# Shaping a minibinder against the protease ATP23

The target is ATP23, a mitochondrial inner membrane protease from *Rozella allomycis*; the sequence used here may represent just one domain. Its binding site is a mostly helical surface that mixes nonpolar side chains with polar and charged ones.

Target sequence: MTTQEQHQSNIDKMVFSRAHFKCMANVEAAIKNDPGITYLVQAINAAGCKFSLKQIVCTDEIGNKFGGAMKRVFPEENEPKPMIPDMSKDKILINQDYAGIVDEGITIRHELIHAFDHCRIKDLNENDCYKIACTEVRAANLSGECKFTKEFMGATKYSLSFLGRKVSCVRRNAIKSLMGLPQCALKAHEFVDAVLTSCYLDTAPLPSVFDYPTPETSSE

Starting binder, 65 residues: DDDDDDDDKKKDRLIERLAEENPGKNPETVKKIAKRAARERGFSEETENIVTILVIVYIQHKKKK

Here is the predicted structure of the unmutated complex.
Amino acid sequence: MTTQEQHQSNIDKMVFSRAHFKCMANVEAAIKNDPGITYLVQAINAAGCKFSLKQIVCTDEIGNKFGGAMKRVFPEENEPKPMIPDMSKDKILINQDYAGIVDEGITIRHELIHAFDHCRIKDLNENDCYKIACTEVRAANLSGECKFTKEFMGATKYSLSFLGRKVSCVRRNAIKSLMGLPQCALKAHEFVDAVLTSCYLDTAPLPSVFDYPTPETSSE
Amino acid sequence: DDDDDDDDKKKDRLIERLAEENPGKNPETVKKIAKRAARERGFSEETENIVTILVIVYIQHKKKK
Repeated sequence: MTTQEQHQSNIDKMVFSRAHFKCMANVEAAIKNDPGITYLVQAINAAGCKFSLKQIVCTDEIGNKFGGAMKRVFPEENEPKPMIPDMSKDKILINQDYAGIVDEGITIRHELIHAFDHCRIKDLNENDCYKIACTEVRAANLSGECKFTKEFMGATKYSLSFLGRKVSCVRRNAIKSLMGLPQCALKAHEFVDAVLTSCYLDTAPLPSVFDYPTPETSSE
Repeated sequence: DDDDDDDDKKKDRLIERLAEENPGKNPETVKKIAKRAARERGFSEETENIVTILVIVYIQHKKKK
């Protein structure tokens, strides 16, 4: 490629990557304004895995069916596997085609829960649909994507129907996630229902299903 | 008016009753009690999980008072 052809290619990429610039701006705003994101990154590092906010990037490479994804970088075949996963080269990928349509902060929190689970759960991989179902239940529950309850939990009188809608939303979103994985899709309902109670109630690293981190809880 | 699903009202009453009857019990015991009670009433597995989760959460919420 000549320098002129490279220049023109770069200009064309800039025109086609408007979604990228919007997405990165939204990601930066979410990180700045959402202490839950910083809290989750700190929790991953406290669990022993290296992960930083710079590893959250917008992309066009994950297709239109996903709002975000975690890209794992595994050791080379001829390298020993570490006791604690090396997550320093992993990426959280945010689908830039959904910029301004989907809340990037919720997507980031969803993927950070997966990152936390990859750090703490041995052999969390695509071949164990029960473990996948568990991390999808947890991510849906703890990301705030079903946070309809936050507004209602501030009321003086709780409604069990609203709490039940949150559980149903978590179940539905976890099943939808497994249906996107060919190896889990046919029995997605079975995998999710088998783990729903235990994994819904496992709120690590958060203190409970009712509490989101505040700036003070995420500073350390 | 009362267009509410009768199954939703039965579910809610069961959750409240089980939470009142089982204060201070550990979550594993409550899980067994709640799953059995939901099964006896013919609720689906989805509803069994919802009932079980909400009984445990409701008991935990009361403890925070």

Every effect described here rests on a computed assessment of a predicted interface, so neither structures nor outcomes are measured.

Helix 3 of the binder supplies most of the starting contacts. Its Ile53 lies against target Val167, Leu196, Thr197 and Tyr200, while helix 1 covers target Leu160. Each design applies one or more swaps to the template, the best binder so far.

## The main helix and the Leu160 patch

The first design combines E16L, I53K and K64E, and is predicted to destabilize the complex severely. In the template, Glu16 rests on target Leu160, Ile53 occupies a largely nonpolar site, and Lys64 bonds to target Ser208 and Asp211. The variant cannot be placed reliably. Burying a lysine and reversing a salt bridge's charge are both plausible costs, but their effects cannot be separated.

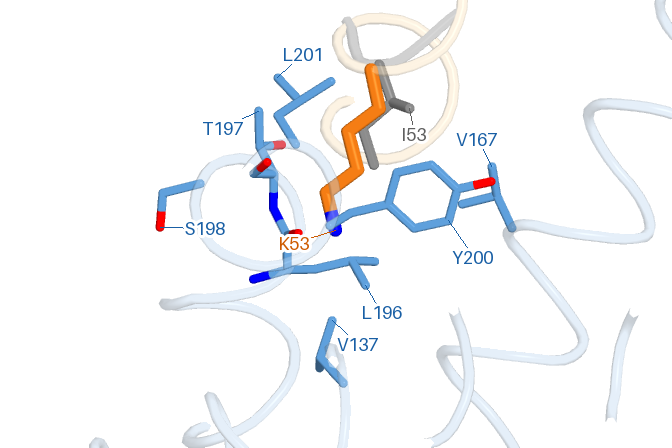
I53K overlaid on the earlier pose, with the old side chain gray, the new one orange, and target residues including Val167, Leu196 and Tyr200 blue. Only one of the repeated predictions is pictured each time, with dashes for its possible hydrogen bonds; the text follows the consensus of the predictions, so the two can differ.

D12N, in helix 1, is expected to enhance affinity. Asn12 keeps the aspartate's contact with target Leu160 and adds a hydrogen bond to target Ser161. A neutral amide probably sits more comfortably beside a leucine than a carboxylate does. This design becomes the template.

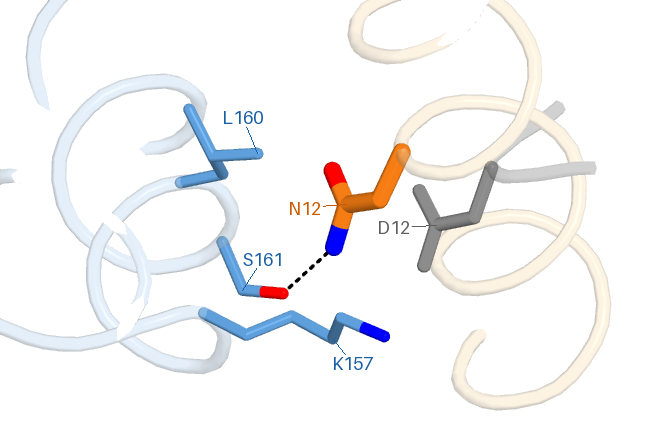
D12N beside target Lys157, Leu160 and Ser161.

Together, D8E, E45D and I50L are predicted to be tolerated, without gain. Binder position 8 still only grazes target Ser161, and the shorter Asp45 withdraws from the like-charged target Asp193. Leu50 retains target Val167 and, along with binder Leu54, reaches target Gly164. Despite the extra packing, the template stands.

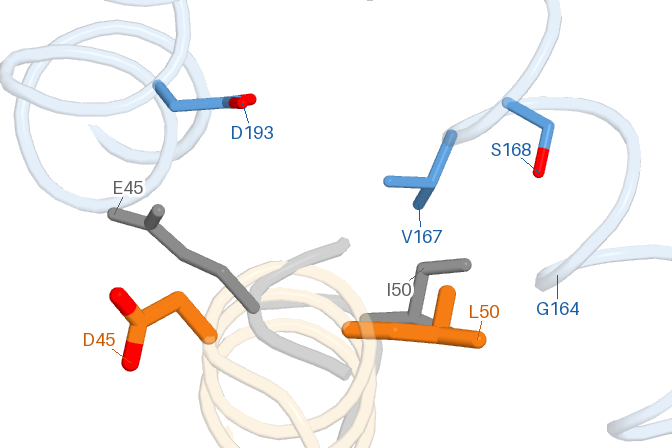
I50L and E45D with target Gly164, Val167 and Asp193.

The combination of E45Y, L54P and V57A is predicted to be highly damaging. The template's Glu45, Leu54 and Val57 meet target Asp193, Leu163 and Phe210, respectively, whereas the variant has no dependable pose. Proline may distort the middle of helix 3 and alanine offers less surface, though neither is tested alone.

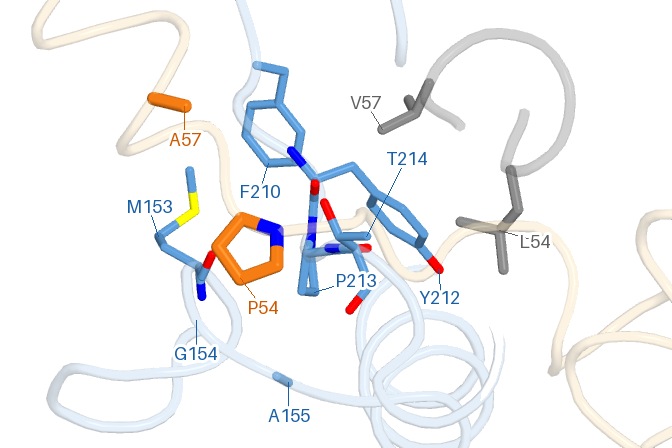
L54P and V57A overlaid on the earlier pose, near target Met153, Phe210 and Tyr212.

D8T leaves expected affinity essentially unchanged and is not kept. Thr8 loses the aspartate's faint contact with target Ser161, which instead forms a hydrogen bond with binder Asp4. The serine can apparently use either turn of helix 1.

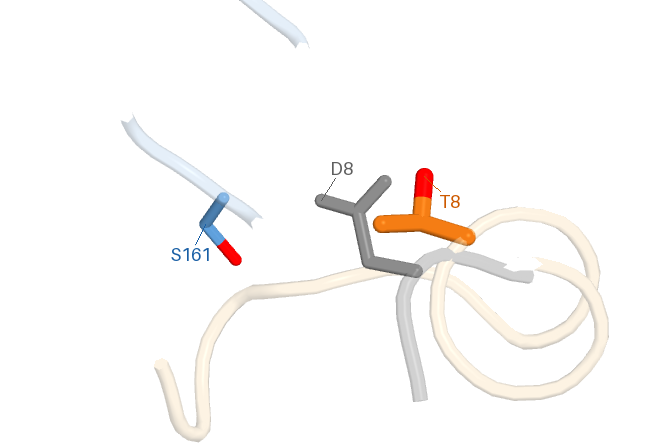
D8T with target Ser161.

## Helix 3 from target Asp193 to Phe210

V57F is predicted to stabilize the complex and joins the template. Where Val57 meets target Phe210, the larger ring lies against target Leu163. Added nonpolar bulk may fill this region better. The gain comes even though binder Lys64 loses its salt bridge to target Asp211.

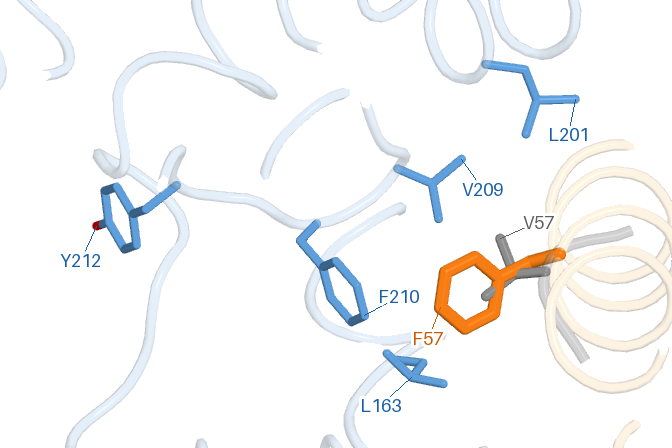
V57F among target Leu163, Leu201 and Phe210.

A design carrying K31T, I56Y and H61M is expected to reduce affinity. In helix 2, Thr31 only brushes target Thr197, which the longer lysine covers. Tyr56 preserves the contact with target Leu201, while Met61 gives up the histidine's slight touch on target Phe210. Thinner packing may explain the decline, but no single swap can be blamed.

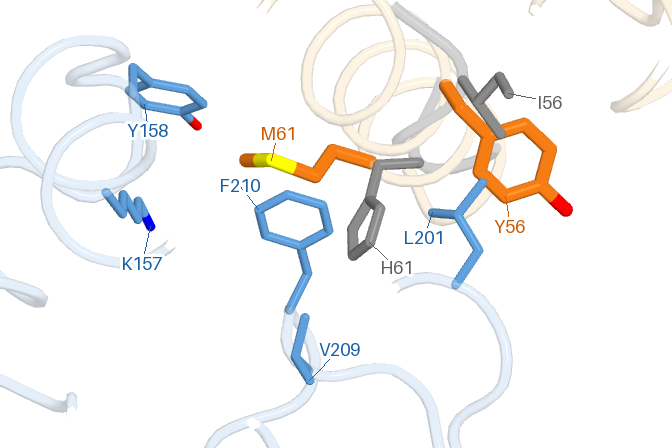
H61M and I56Y near target Tyr158, Leu201 and Phe210.

On its own, N49D is predicted to be damaging. Asn49 hydrogen-bonds to target Thr197 and the backbone of target Asp193, and lies against target Leu196. Aspartate has nearly the same shape, yet loses these contacts and brings a negative charge close to Asp193. Binder Glu45 also disengages from that residue. The likely causes are repulsion and loss of the amide's hydrogen-bond donor.

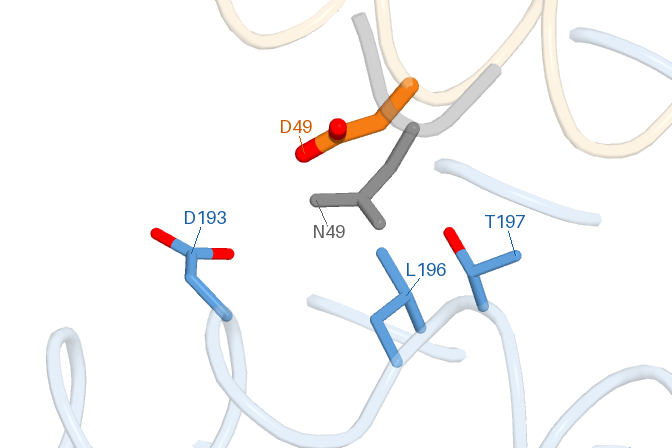
N49D with target Asp193, Leu196 and Thr197.

Predicted stability holds level with I56V, which is not adopted. Valine reaches target Leu201 just as isoleucine does, suggesting that the extra carbon contributes little.

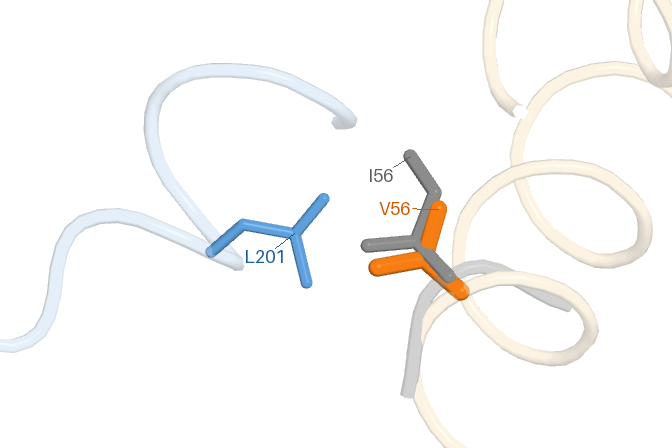
I56V beside target Leu201.

D4E, E45R and F57L are jointly predicted to be advantageous, and all enter the template. Glu4 now grazes target Ser161, while binder Asp8 loses a hydrogen bond to it. Arg45 stays against target Asp193 without the glutamate's like charge, and position 57 moves from target Leu163 to Leu201. Relief of repulsion is a reasonable explanation, but the leucine's fit could matter as much.

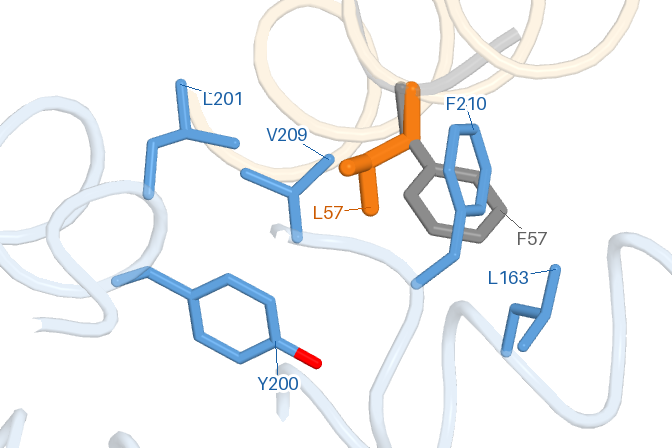
F57L among target Leu163, Tyr200, Leu201 and Phe210.

## The target loop and the binder's amino terminus

H61V is predicted to destabilize the complex. In the current template, His61 lies against target Phe210, whereas valine makes no lasting contact. Its short, branched side chain probably cannot span the distance that the histidine ring covers.

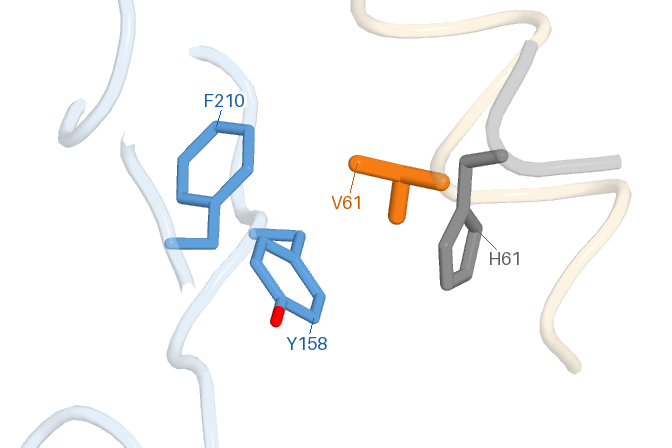
H61V with target Tyr158 and Phe210.

With Q60R, no real change in affinity is expected. Gln60 has no consistent partner, and the longer arginine merely skims target Leu201 and Ser208. This position seems peripheral, and the template keeps glutamine.

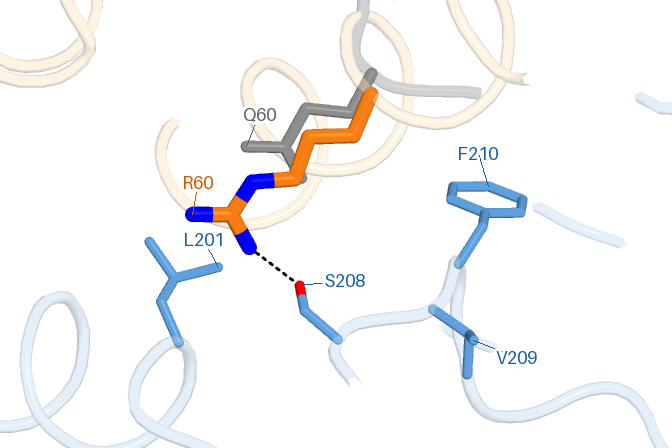
Q60R near target Leu201, Ser208 and Phe210.

At the binder's tip, D1N is predicted to be neutral and is not carried forward. Neither side chain engages the target. A hydrogen bond appears between binder Glu4 and target Ser161, without evident benefit.

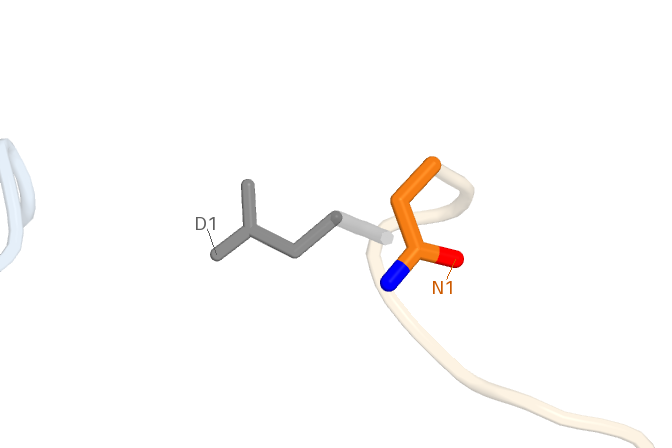
D1N, with the earlier binder overlaid on the new pose and no target residue close enough to draw.

## The nonpolar center and its charged surroundings

Combining D3E, E4I and I53V is expected to reduce affinity sharply. Positions 3 and 4 lose only glancing contacts with target Arg165 and Ser161. Val53 keeps target Thr197 and Tyr200 but no longer reaches Val167 or Leu196, and binder Asn49 trades its hydrogen bond to target Thr197 for one to Asp193. An underfilled center is the likeliest cause, although I53V is not isolated.

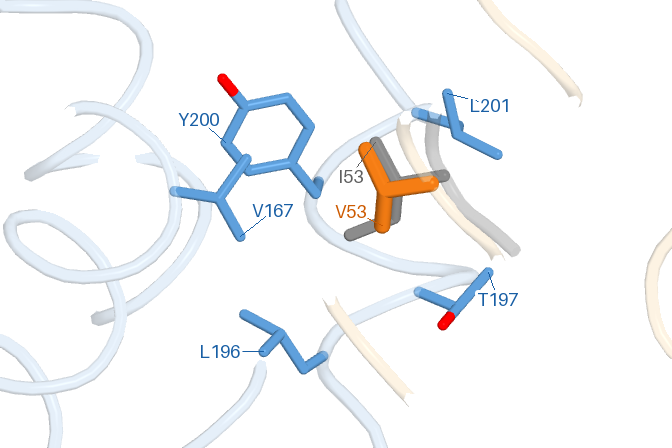
I53V among target Val167, Leu196, Thr197 and Tyr200.

E46R, L57Y and Q60N together are predicted to destabilize the complex greatly. Glu46 forms a salt bridge with target Arg171 and a hydrogen bond with target Ser168; Arg46 loses both and sets positive charge against Arg171. Tyr57 meets target Leu163 in place of Leu201, position 60 remains unengaged, and the binder's pose changes. Charge reversal probably contributes, as may a hydroxyl in the nonpolar surroundings of position 57.

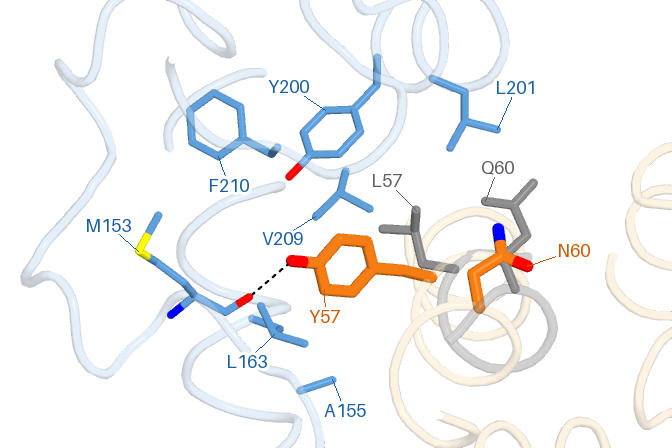
L57Y and Q60N near target Leu163, Leu201 and Phe210.

The amino-terminal swaps D2S, D3S and D5E are predicted to be advantageous, giving a new template. None of the new residues holds a target contact, and Asp3's faint touch on target Arg165 disappears. The binder repositions, and its Asp8 regains a hydrogen bond to target Ser161. Contacts at the swapped positions do not explain the gain.

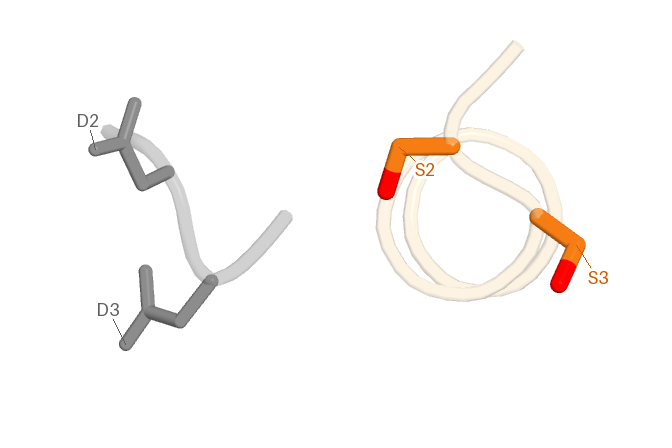
D2S and D3S, with the earlier binder overlaid on the new pose and no target residue close enough to draw.

R45P is predicted to be tolerated, with no advantage, so arginine stays. Arg45 rests against target Asp193, which proline hardly reaches, suggesting that positive charge here is dispensable. Position 45 lies near the start of helix 3, where proline is generally easier to accommodate than in mid-helix.

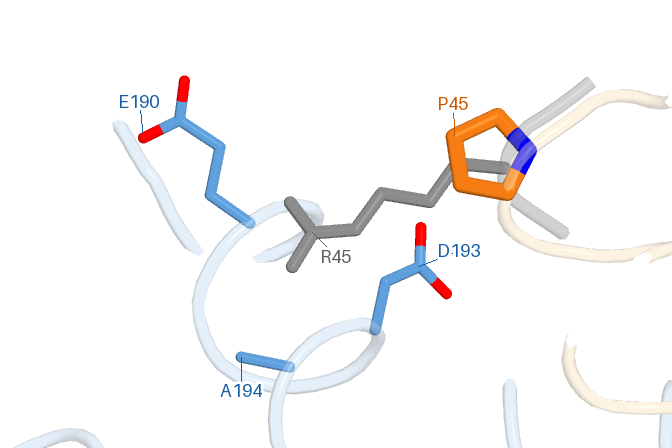
R45P near target Glu190, Asp193 and Ala194.

## The whole interface

The best design carries D2S, D3S, D4E, D5E, D12N, E45R and V57L, the last reached by way of phenylalanine. It is predicted to form a far more stable complex than the starting binder, and its interface is modelled with confidence.

Final binder: DSSEEDDDKKKNRLIERLAEENPGKNPETVKKIAKRAARERGFSRETENIVTILVILYIQHKKKK

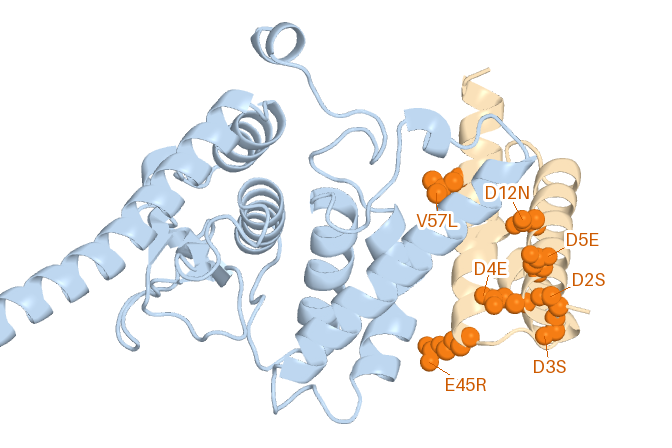
The final complex, with the target pale blue, the binder pale orange, and side chains that differ from the start as orange spheres.

The predictions favor a nonpolar face on helix 3, centered on Ile53 against target Val167, Leu196, Thr197 and Tyr200. Binder Ile50, Leu54 and Ile56 surround it, with valine sufficient at 56. Position 57 appears to prefer a larger hydrophobic residue: phenylalanine helps alone, and leucine is favored in combination.

Around this face, the predictions favor matched polar groups: binder Asn49 for target Thr197 and the Asp193 backbone, Glu46 for target Arg171 and Ser168, and Asn12 for target Ser161. Binder Asn12, Ile15, Glu16, Leu54 and Tyr58 cover target Leu160. Histidine is preferred to valine at binder position 61, although its contact is not a steady feature of the final pose. Position 45 accepts arginine or proline, and positions 1, 8 and 60 seem permissive.

The clearest thing to avoid is an acid at binder position 49. Designs with several swaps also argue, less directly, against shrinking or charging Ile53, facing target Arg171 with a positive residue, and placing proline in the middle of helix 3.